Side-chain replacements in an antibody Fv against an Acinetobacter HTH protein

The surface covered by the antibody consisted of helices and adjoining loops on a DNA binding HTH domain-containing protein from Acinetobacter. All structures and effects on binding were predicted computationally, and none was measured.

Target sequence: MAQKVATPLIQVDPAVFTRFIQENDGAVRGLLLSQLEDILIQGCMAVYGNNQTRIAEALGVNRGTLRTRMKELGYIGL

Starting Fv: VH: EVQLVESGGGLVQPGGSLRLSCAASGFNLINYFIHWVRKAPGKGLEWVARIFPLLDVARYADSVKGRFTISADTSKNTAYLQMNSLRAEDTAVYYCSRAKPEDITALGYWGQGTLVTVSS VL: DIQMTQSPSSLSASVGDRVTITCRASQDIDDYLAWYQEKPGKAPKLLIYSASTLQSGVPSRFSGSRSGTDFTLTISSLQPEDFATYYCQQYYSVLGTFGQGTKVEIK

In silico complex, binder last:
Amino acid sequence: MAQKVATPLIQVDPAVFTRFIQENDGAVRGLLLSQLEDILIQGCMAVYGNNQTRIAEALGVNRGTLRTRMKELGYIGL
Amino acid sequence: EVQLVESGGGLVQPGGSLRLSCAASGFNLINYFIHWVRKAPGKGLEWVARIFPLLDVARYADSVKGRFTISADTSKNTAYLQMNSLRAEDTAVYYCSRAKPEDITALGYWGQGTLVTVSS
Amino acid sequence: DIQMTQSPSSLSASVGDRVTITCRASQDIDDYLAWYQEKPGKAPKLLIYSASTLQSGVPSRFSGSRSGTDFTLTISSLQPEDFATYYCQQYYSVLGTFGQGTKVEIK
Repeated sequence: MAQKVATPLIQVDPAVFTRFIQENDGAVRGLLLSQLEDILIQGCMAVYGNNQTRIAEALGVNRGTLRTRMKELGYIGL
Repeated sequence: EVQLVESGGGLVQPGGSLRLSCAASGFNLINYFIHWVRKAPGKGLEWVARIFPLLDVARYADSVKGRFTISADTSKNTAYLQMNSLRAEDTAVYYCSRAKPEDITALGYWGQGTLVTVSS
Repeated sequence: DIQMTQSPSSLSASVGDRVTITCRASQDIDDYLAWYQEKPGKAPKLLIYSASTLQSGVPSRFSGSRSGTDFTLTISSLQPEDFATYYCQQYYSVLGTFGQGTKVEIK
């Protein structure tokens, strides 16, 4: 049996994605990465709770980096 | 404007089942942690379950794990608590609650509650 | 699982008294602690979150503080409408456990 090719975790609608690129020229990378980070942080909170050390471990970042991103995204106060 | 309305409570025999509904309005349920919390007669508040509907991630108190299932239908903006193998100690008012935006696990919004009575 | 030990289980006080209710967590929970007020026949109401942050619309006589794993709800001058049961809740873990509650009775 051939080795099973993993399905990509992220899949896009070609028409929607083409429109996103066209409508957000110059900002595509920043907007998309911010959305992904938001989902990753929310997902880690859903799985691990609010233990920032554990969330940082899961994300592969240090706790200081995590706190900065959480503040920027509005999950914790300034 | 943010509202949570529970329904589906009632009288049920031990070993029976009920499905509670939590209809949300004034916000998109997919983006928030939704909780069930219960208060049994003469007892304190007990957290039961939570779901993050966007990712379909659910967690349960040990007292209900394996018997209760929390779910969400984002097209109906409604969360559910399927309660199976009900016991007398499951008798309580069941509240649906939503977390606050700035502290996504503190319970800032609550429904009115729905009464579940498990009795022979 | 994180256990919240709340004390006292009940108290009686006069209008104008300073009332203090405490919760102790079984492990470090950072500031992930909320306080709720429950009145008969009504849903609980969030008073304090993040250990010490007052929820919008809650009277300033309510305050919260933390010392290590010990958390305190203070009512600086008890009012007749403060007759209720108060609960702490940790939300550090996914299991969101509550303390057993403190019933405050007005003399």

Residues were numbered sequentially along each chain; those labelled heavy-chain or light-chain belong to the antibody. Initially, the heavy chain covered the helical target residues Q42, M45, A46 and V47 and reached N50 and Y75, while the light chain lay along target Y48 to Q52. Each variant was made from, and compared with, the best design so far, termed the parent.

The first variant combined heavy-chain D103R with light-chain S93D. The original aspartate, in CDR-H3, had no stable target contact, and the serine only grazed target G49. This variant outperformed the starting Fv in silico and became the parent. The arginine formed a salt bridge with target D38, hydrogen-bonded to the L73 backbone and rested against Y75, while light-chain D93 still only grazed target G49. Elsewhere, light-chain Y92 gained a backbone hydrogen bond with target N51, and heavy-chain I104 lost contact with target M45. A long cation plausibly suited the vicinity of target D38 better than an acid, although neither replacement was tested alone.

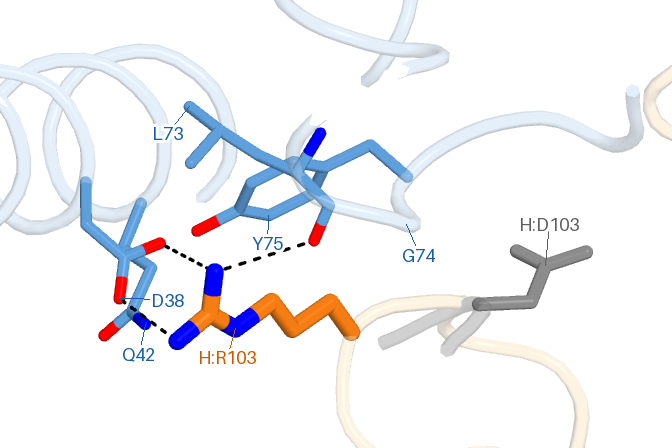
Heavy-chain D103R is shown with target D38, Q42 and L73 to Y75, with the old side chain gray, the new one orange and target residues blue. In every panel, a dashed line is a polar contact in that particular model; the description keeps to bonds found in a majority of the models.

Heavy-chain R50N replaced a CDR-H2 arginine that hydrogen-bonded to the backbone of target M45 and A46. The variant underperformed the parent by a wide margin in silico. No reliable pose was obtained, but asparagine was probably too short to reach the carbonyls near the end of that helix.

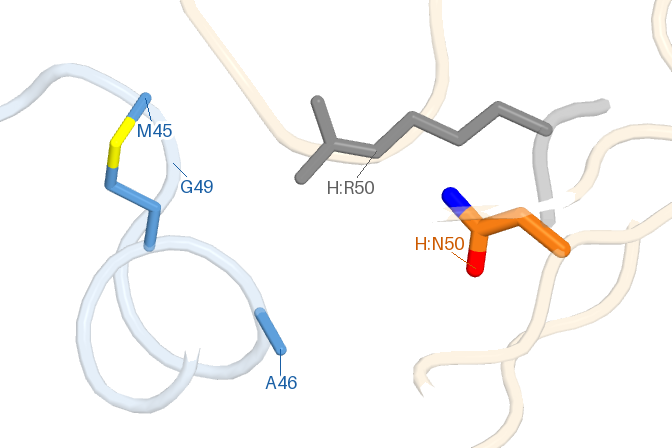
Heavy-chain R50N is shown beside target M45, A46 and G49.

Heavy-chain R50V, R59I and R103Y were then made together. These arginines had bonded to the target backbone at M45 and A46, at V47, and at L73, respectively, and the last also paired with target D38. In silico, the combination greatly underperformed. It could not be placed with confidence, perhaps because valine and isoleucine side chains donate no hydrogen bonds and tyrosine lacks the positive charge.

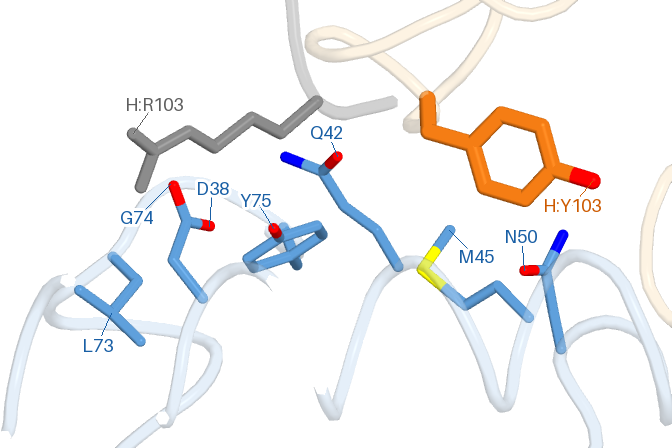
Heavy-chain R103Y appears with target residues including D38, L73 and Y75.

Heavy-chain F52T was paired with light-chain Y92N. The phenylalanine had lain against target Q42 and A46; the tyrosine had contacted target N51 and made backbone-to-backbone hydrogen bonds with N50 and N51. The pair underperformed severely in the predictions. Its pose was uncertain, and loss of aromatic packing at either site could have been responsible.

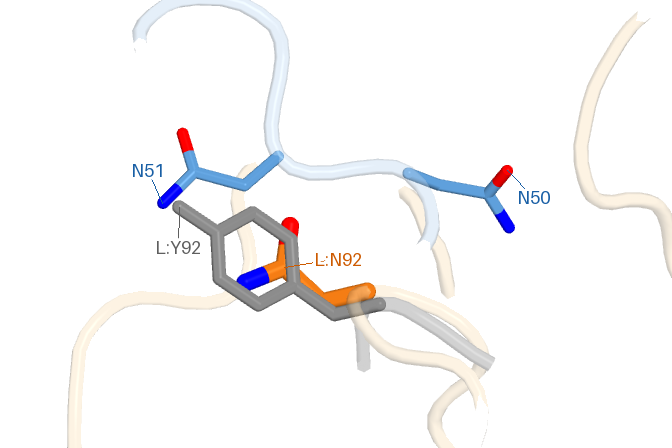
Light-chain Y92N is drawn with target N50 and N51.

Another variant carried heavy-chain I30R and E102R with light-chain D30E. Neither heavy-chain residue had touched the target consistently, whereas the aspartate formed salt bridges with target R63 and R67. The variant outperformed the parent in silico, and all three replacements were carried forward. Heavy-chain R102 paired with target D38 and leaned on Q42, while heavy-chain R30 found no lasting partner. Light-chain E30 kept the bridge to target R63 and exchanged R67 for packing and hydrogen bonds with Q52, including its backbone. Light-chain Y92 also settled against target N50. Glutamate's extra reach and the added positive charge near target D38 may each have helped.

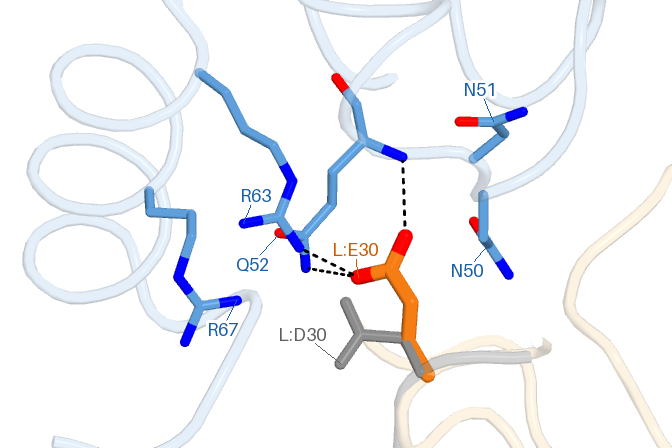
Light-chain D30E is shown among target N50 to Q52, R63 and R67.

Heavy-chain F33N, R102H and R103L altered the ring covering target M45 and A46 and both arginines facing target D38. Computation had this variant underperforming heavily. No dependable pose emerged; the likely costs, which could not be separated, were lost hydrophobic packing and lost charge pairing.

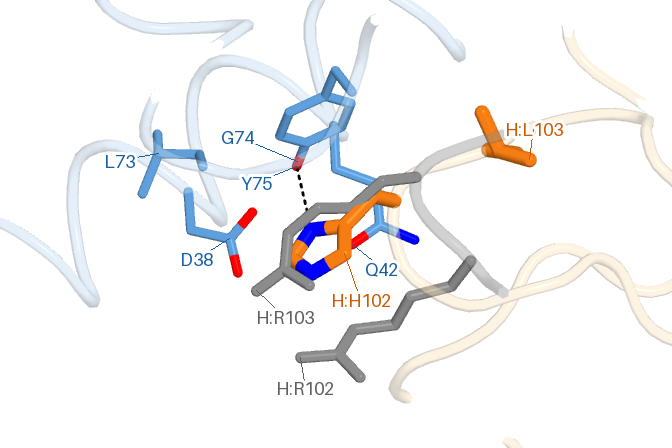
Heavy-chain R102H and R103L appear with target D38, Q42 and L73 to Y75.

Heavy-chain N31G and V57G were combined with light-chain Y32W. The asparagine had brushed target Q42, the valine had sat against target A46 and V47, and the tyrosine had contacted target N50 and hydrogen-bonded to Q52. The set strongly underperformed in silico and gave no trustworthy pose. Glycine presumably removed the valine's packing, and the bulkier tryptophan lacked the tyrosine hydroxyl.

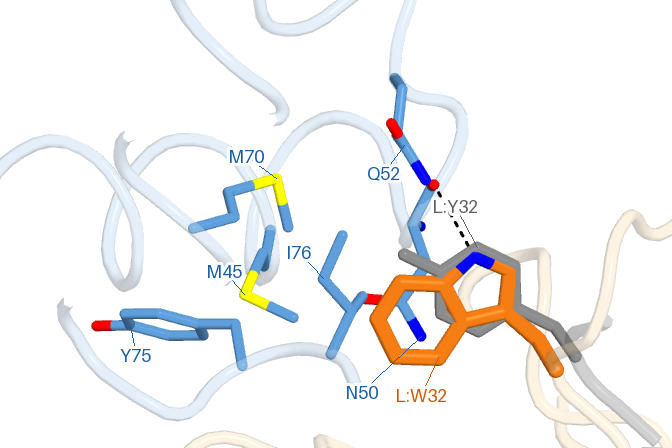
Light-chain Y32W is drawn with target residues including N50, Q52 and M70.

Heavy-chain R59F and T105G came with light-chain Y92G. On the target, the arginine had engaged V47 and its backbone, the threonine had hydrogen-bonded to N50, and the tyrosine had held N50 and N51. This variant underperformed the parent in silico. Heavy-chain F59 only skimmed target A46 and V47, heavy-chain G105 had no persistent contact, and light-chain G92 kept just the backbone bond to target N50. Heavy-chain R50 and R103 also lost polar contacts. New contacts from heavy-chain L55 and R102 apparently did not compensate for the thinner hydrogen-bond network.

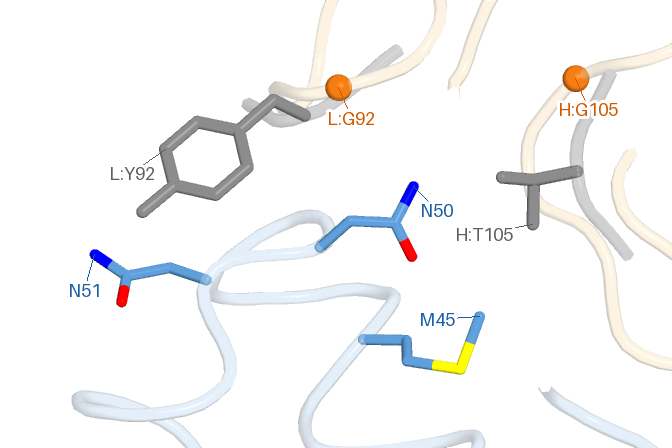
Light-chain Y92G and heavy-chain T105G are shown with target M45, N50 and N51.

Light-chain V94P changed the CDR-L3 residue resting on target Y48. On its own, it caused a large underperformance in silico. The pose was unresolved, but proline restricts the backbone and may have distorted the loop that paired with target N50 and N51.

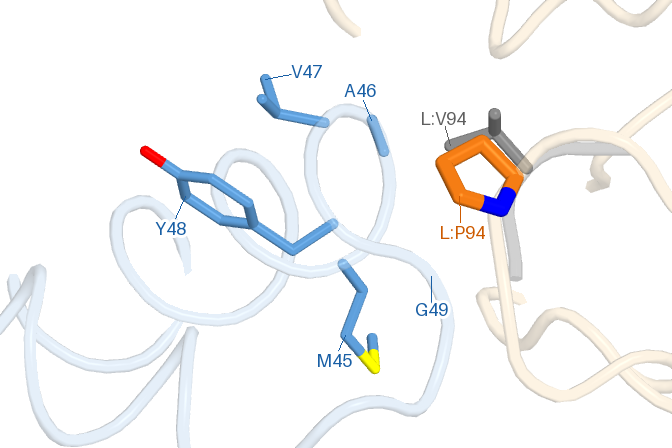
Light-chain V94P appears beside target M45 to G49.

Heavy-chain R50E and light-chain Y91R replaced the arginine bonded to target M45 and A46 and a tyrosine whose backbone bonded to target N50. The parent far outperformed this variant in silico. No credible pose was found. Glutamate could not donate hydrogen bonds to the helix carbonyls and probably repelled them, although the light-chain replacement may also have contributed.

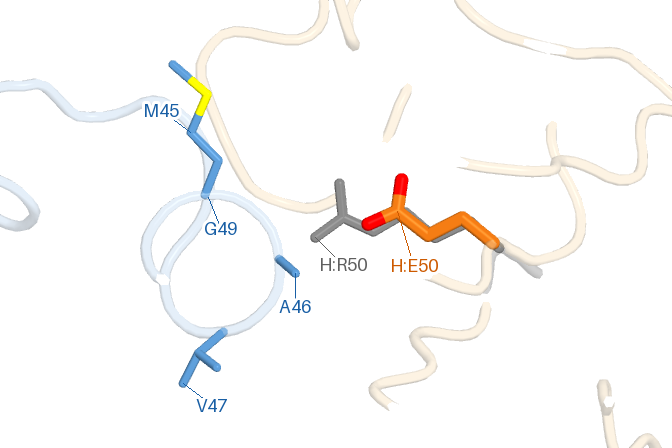
Heavy-chain R50E is drawn with target M45, A46, V47 and G49.

Leucines were introduced as heavy-chain R103L and light-chain D93L. The arginine had spanned target D38 and L73 to Y75, while the aspartate scarcely met target G49. Predictions showed the variant underperforming sharply, without a well-defined pose. Leucine's inability to supply the arginine's salt bridge or hydrogen bond offered one explanation, but an effect on CDR-L3 was not excluded.

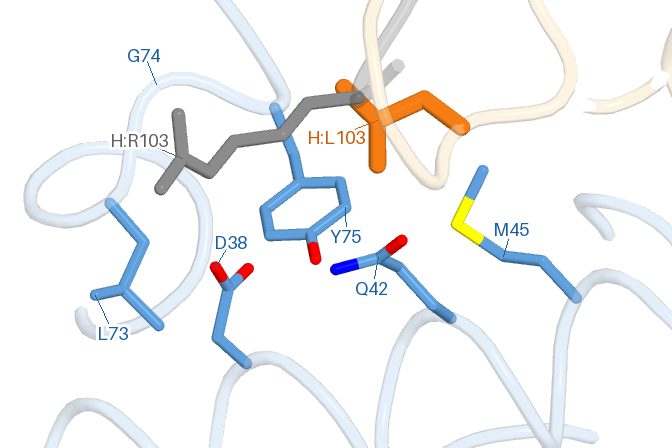
Heavy-chain R103L is shown with target residues including D38 and L73 to Y75.

Heavy-chain N31G and R102G accompanied the light-chain reversion E30D. The asparagine had lightly touched target Q42, the arginine had engaged target D38 and Q42, and the glutamate had linked target Q52 and R63. The result greatly underperformed in silico. Neither glycine held a contact, and light-chain D30 retained target R63 but lost Q52. Target Y75 gained a hydrogen bond from heavy-chain R103 and lost its packing with heavy-chain I104. Aspartate again seemed too short for target Q52, though the glycines could also have loosened their loops.

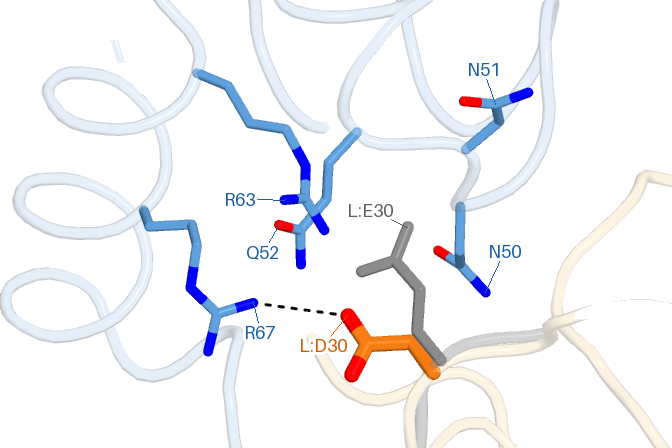
Light-chain E30D appears with target N50 to Q52, R63 and R67.

Heavy-chain R59K and I104L were made with light-chain Y91R, at positions that had contacted target V47, Y75 and N50, respectively. In silico, this variant underperformed by a large margin. All three new residues nevertheless preserved those contacts, and the leucine added target M45. However, unchanged heavy-chain R103 lost its salt bridge to target D38, its bond to L73 and its packing against G74. This indirect disturbance may have been the cost, but it could not be assigned to one replacement.

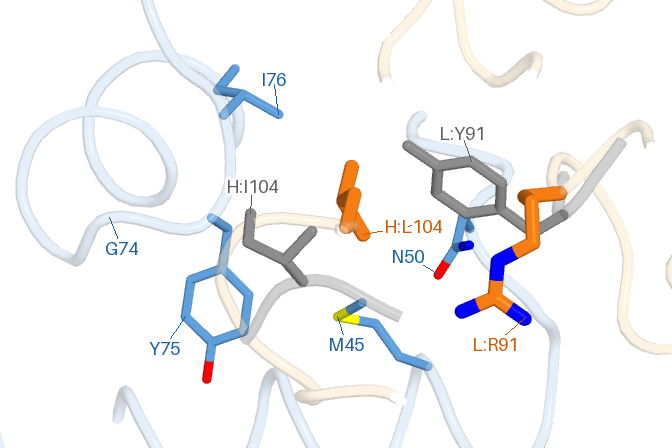
Heavy-chain I104L and light-chain Y91R are drawn with target M45, N50 and G74 to I76.

Heavy-chain P101N replaced a CDR-H3 proline that had no sustained target contact. It outperformed the parent in silico and was retained. The asparagine likewise stayed off the target, while heavy-chain R103 gained packing against target L73 and heavy-chain R102 lost its bridge to target D38. The contacts did not clearly explain the gain; removing proline may have let the loop relax.

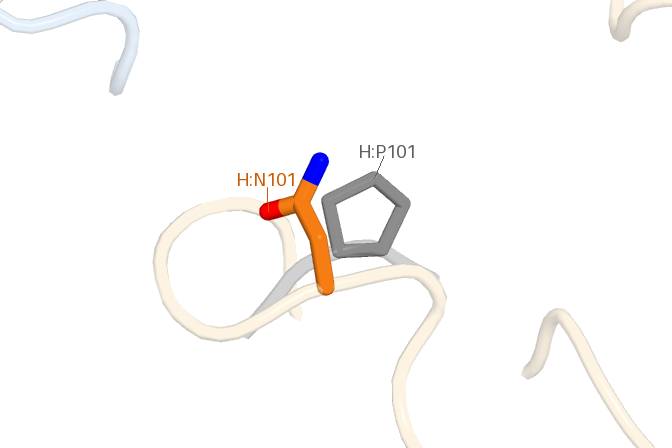
Heavy-chain P101N is shown with no target residue near enough to draw.

Heavy-chain R50H and T105S changed the arginine bonded to target M45 and A46 and the threonine bonded to target N50. The pair markedly underperformed in silico, by a wide margin, and could not be reliably positioned. Because serine kept a hydroxyl, the shorter, mostly neutral histidine was the likelier cause, though it was not tested alone.

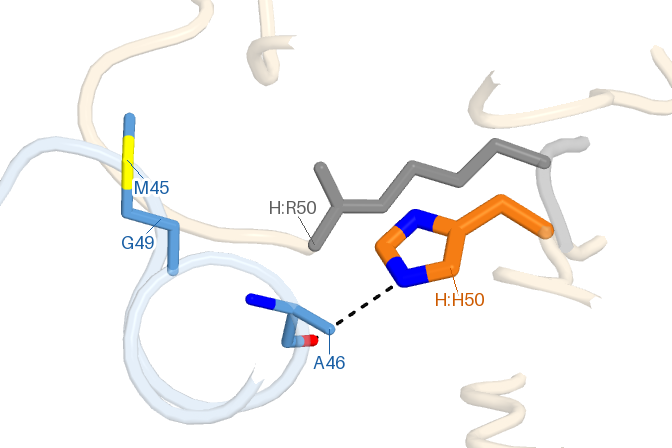
Heavy-chain R50H appears beside target M45, A46 and G49.

Light-chain Y92H exchanged the ring lying against target N50 and N51. The variant performed about as well as the parent in silico and was not adopted. Histidine kept the backbone pairing and the packing against target N51, but lost the additional N51 hydrogen bond and the N50 packing. Heavy-chain R50 gained packing with target A46, as did light-chain Y32 with target Q52. Backbone pairing supported by a ring appeared sufficient here.

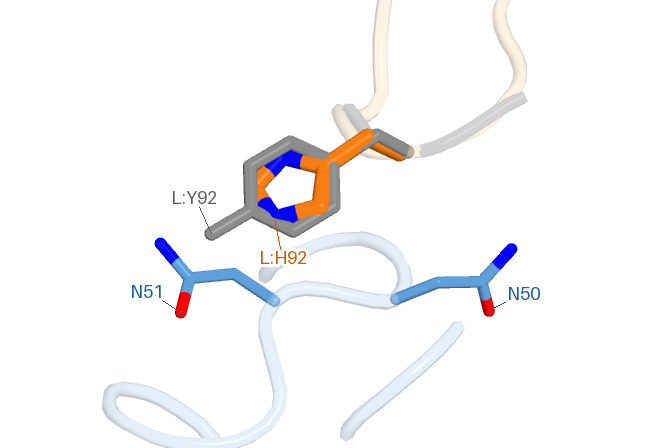
Light-chain Y92H is drawn with target N50 and N51.

The best design carried heavy-chain I30R, P101N, E102R and D103R with light-chain D30E and S93D. It far outperformed the starting Fv in silico, and its interface was predicted with moderate confidence.

Final Fv: VH: EVQLVESGGGLVQPGGSLRLSCAASGFNLRNYFIHWVRKAPGKGLEWVARIFPLLDVARYADSVKGRFTISADTSKNTAYLQMNSLRAEDTAVYYCSRAKNRRITALGYWGQGTLVTVSS VL: DIQMTQSPSSLSASVGDRVTITCRASQDIEDYLAWYQEKPGKAPKLLIYSASTLQSGVPSRFSGSRSGTDFTLTISSLQPEDFATYYCQQYYDVLGTFGQGTKVEIK

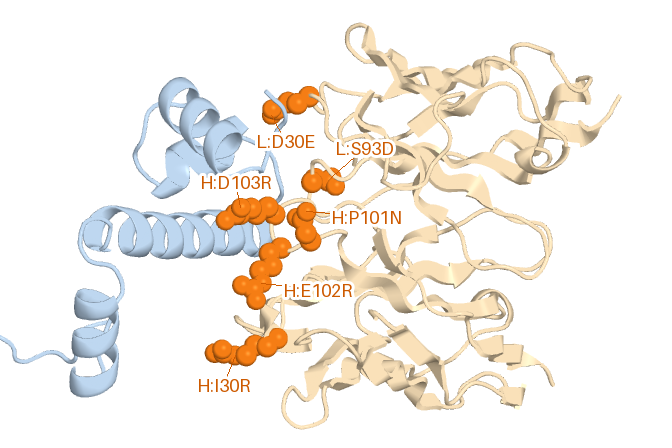
The final complex is shown with the target pale blue, the antibody pale orange and side chains differing from the start as orange spheres.

Overall, the predictions favored long hydrogen-bond donors directed at exposed target backbone: arginine at heavy-chain 50 for target M45 and A46, and at heavy-chain 103 for target L73 and the nearby D38 carboxylate. They also favored glutamate at light-chain 30, spanning target Q52 and R63, and tyrosine or histidine at light-chain 92, paired with the target N50–N51 loop. The preferred designs kept hydrophobic packing from heavy-chain F33, F52, V57 and I104 and light-chain V94, and hydrogen bonds from heavy-chain R59 and T105 and light-chain Y32 and Y91, although most of these were changed only in combination. The predictions disfavored shorter or acidic residues at heavy-chain 50, proline at light-chain 94, and combinations that removed or disturbed heavy-chain R103 or reduced contacting side chains to glycine.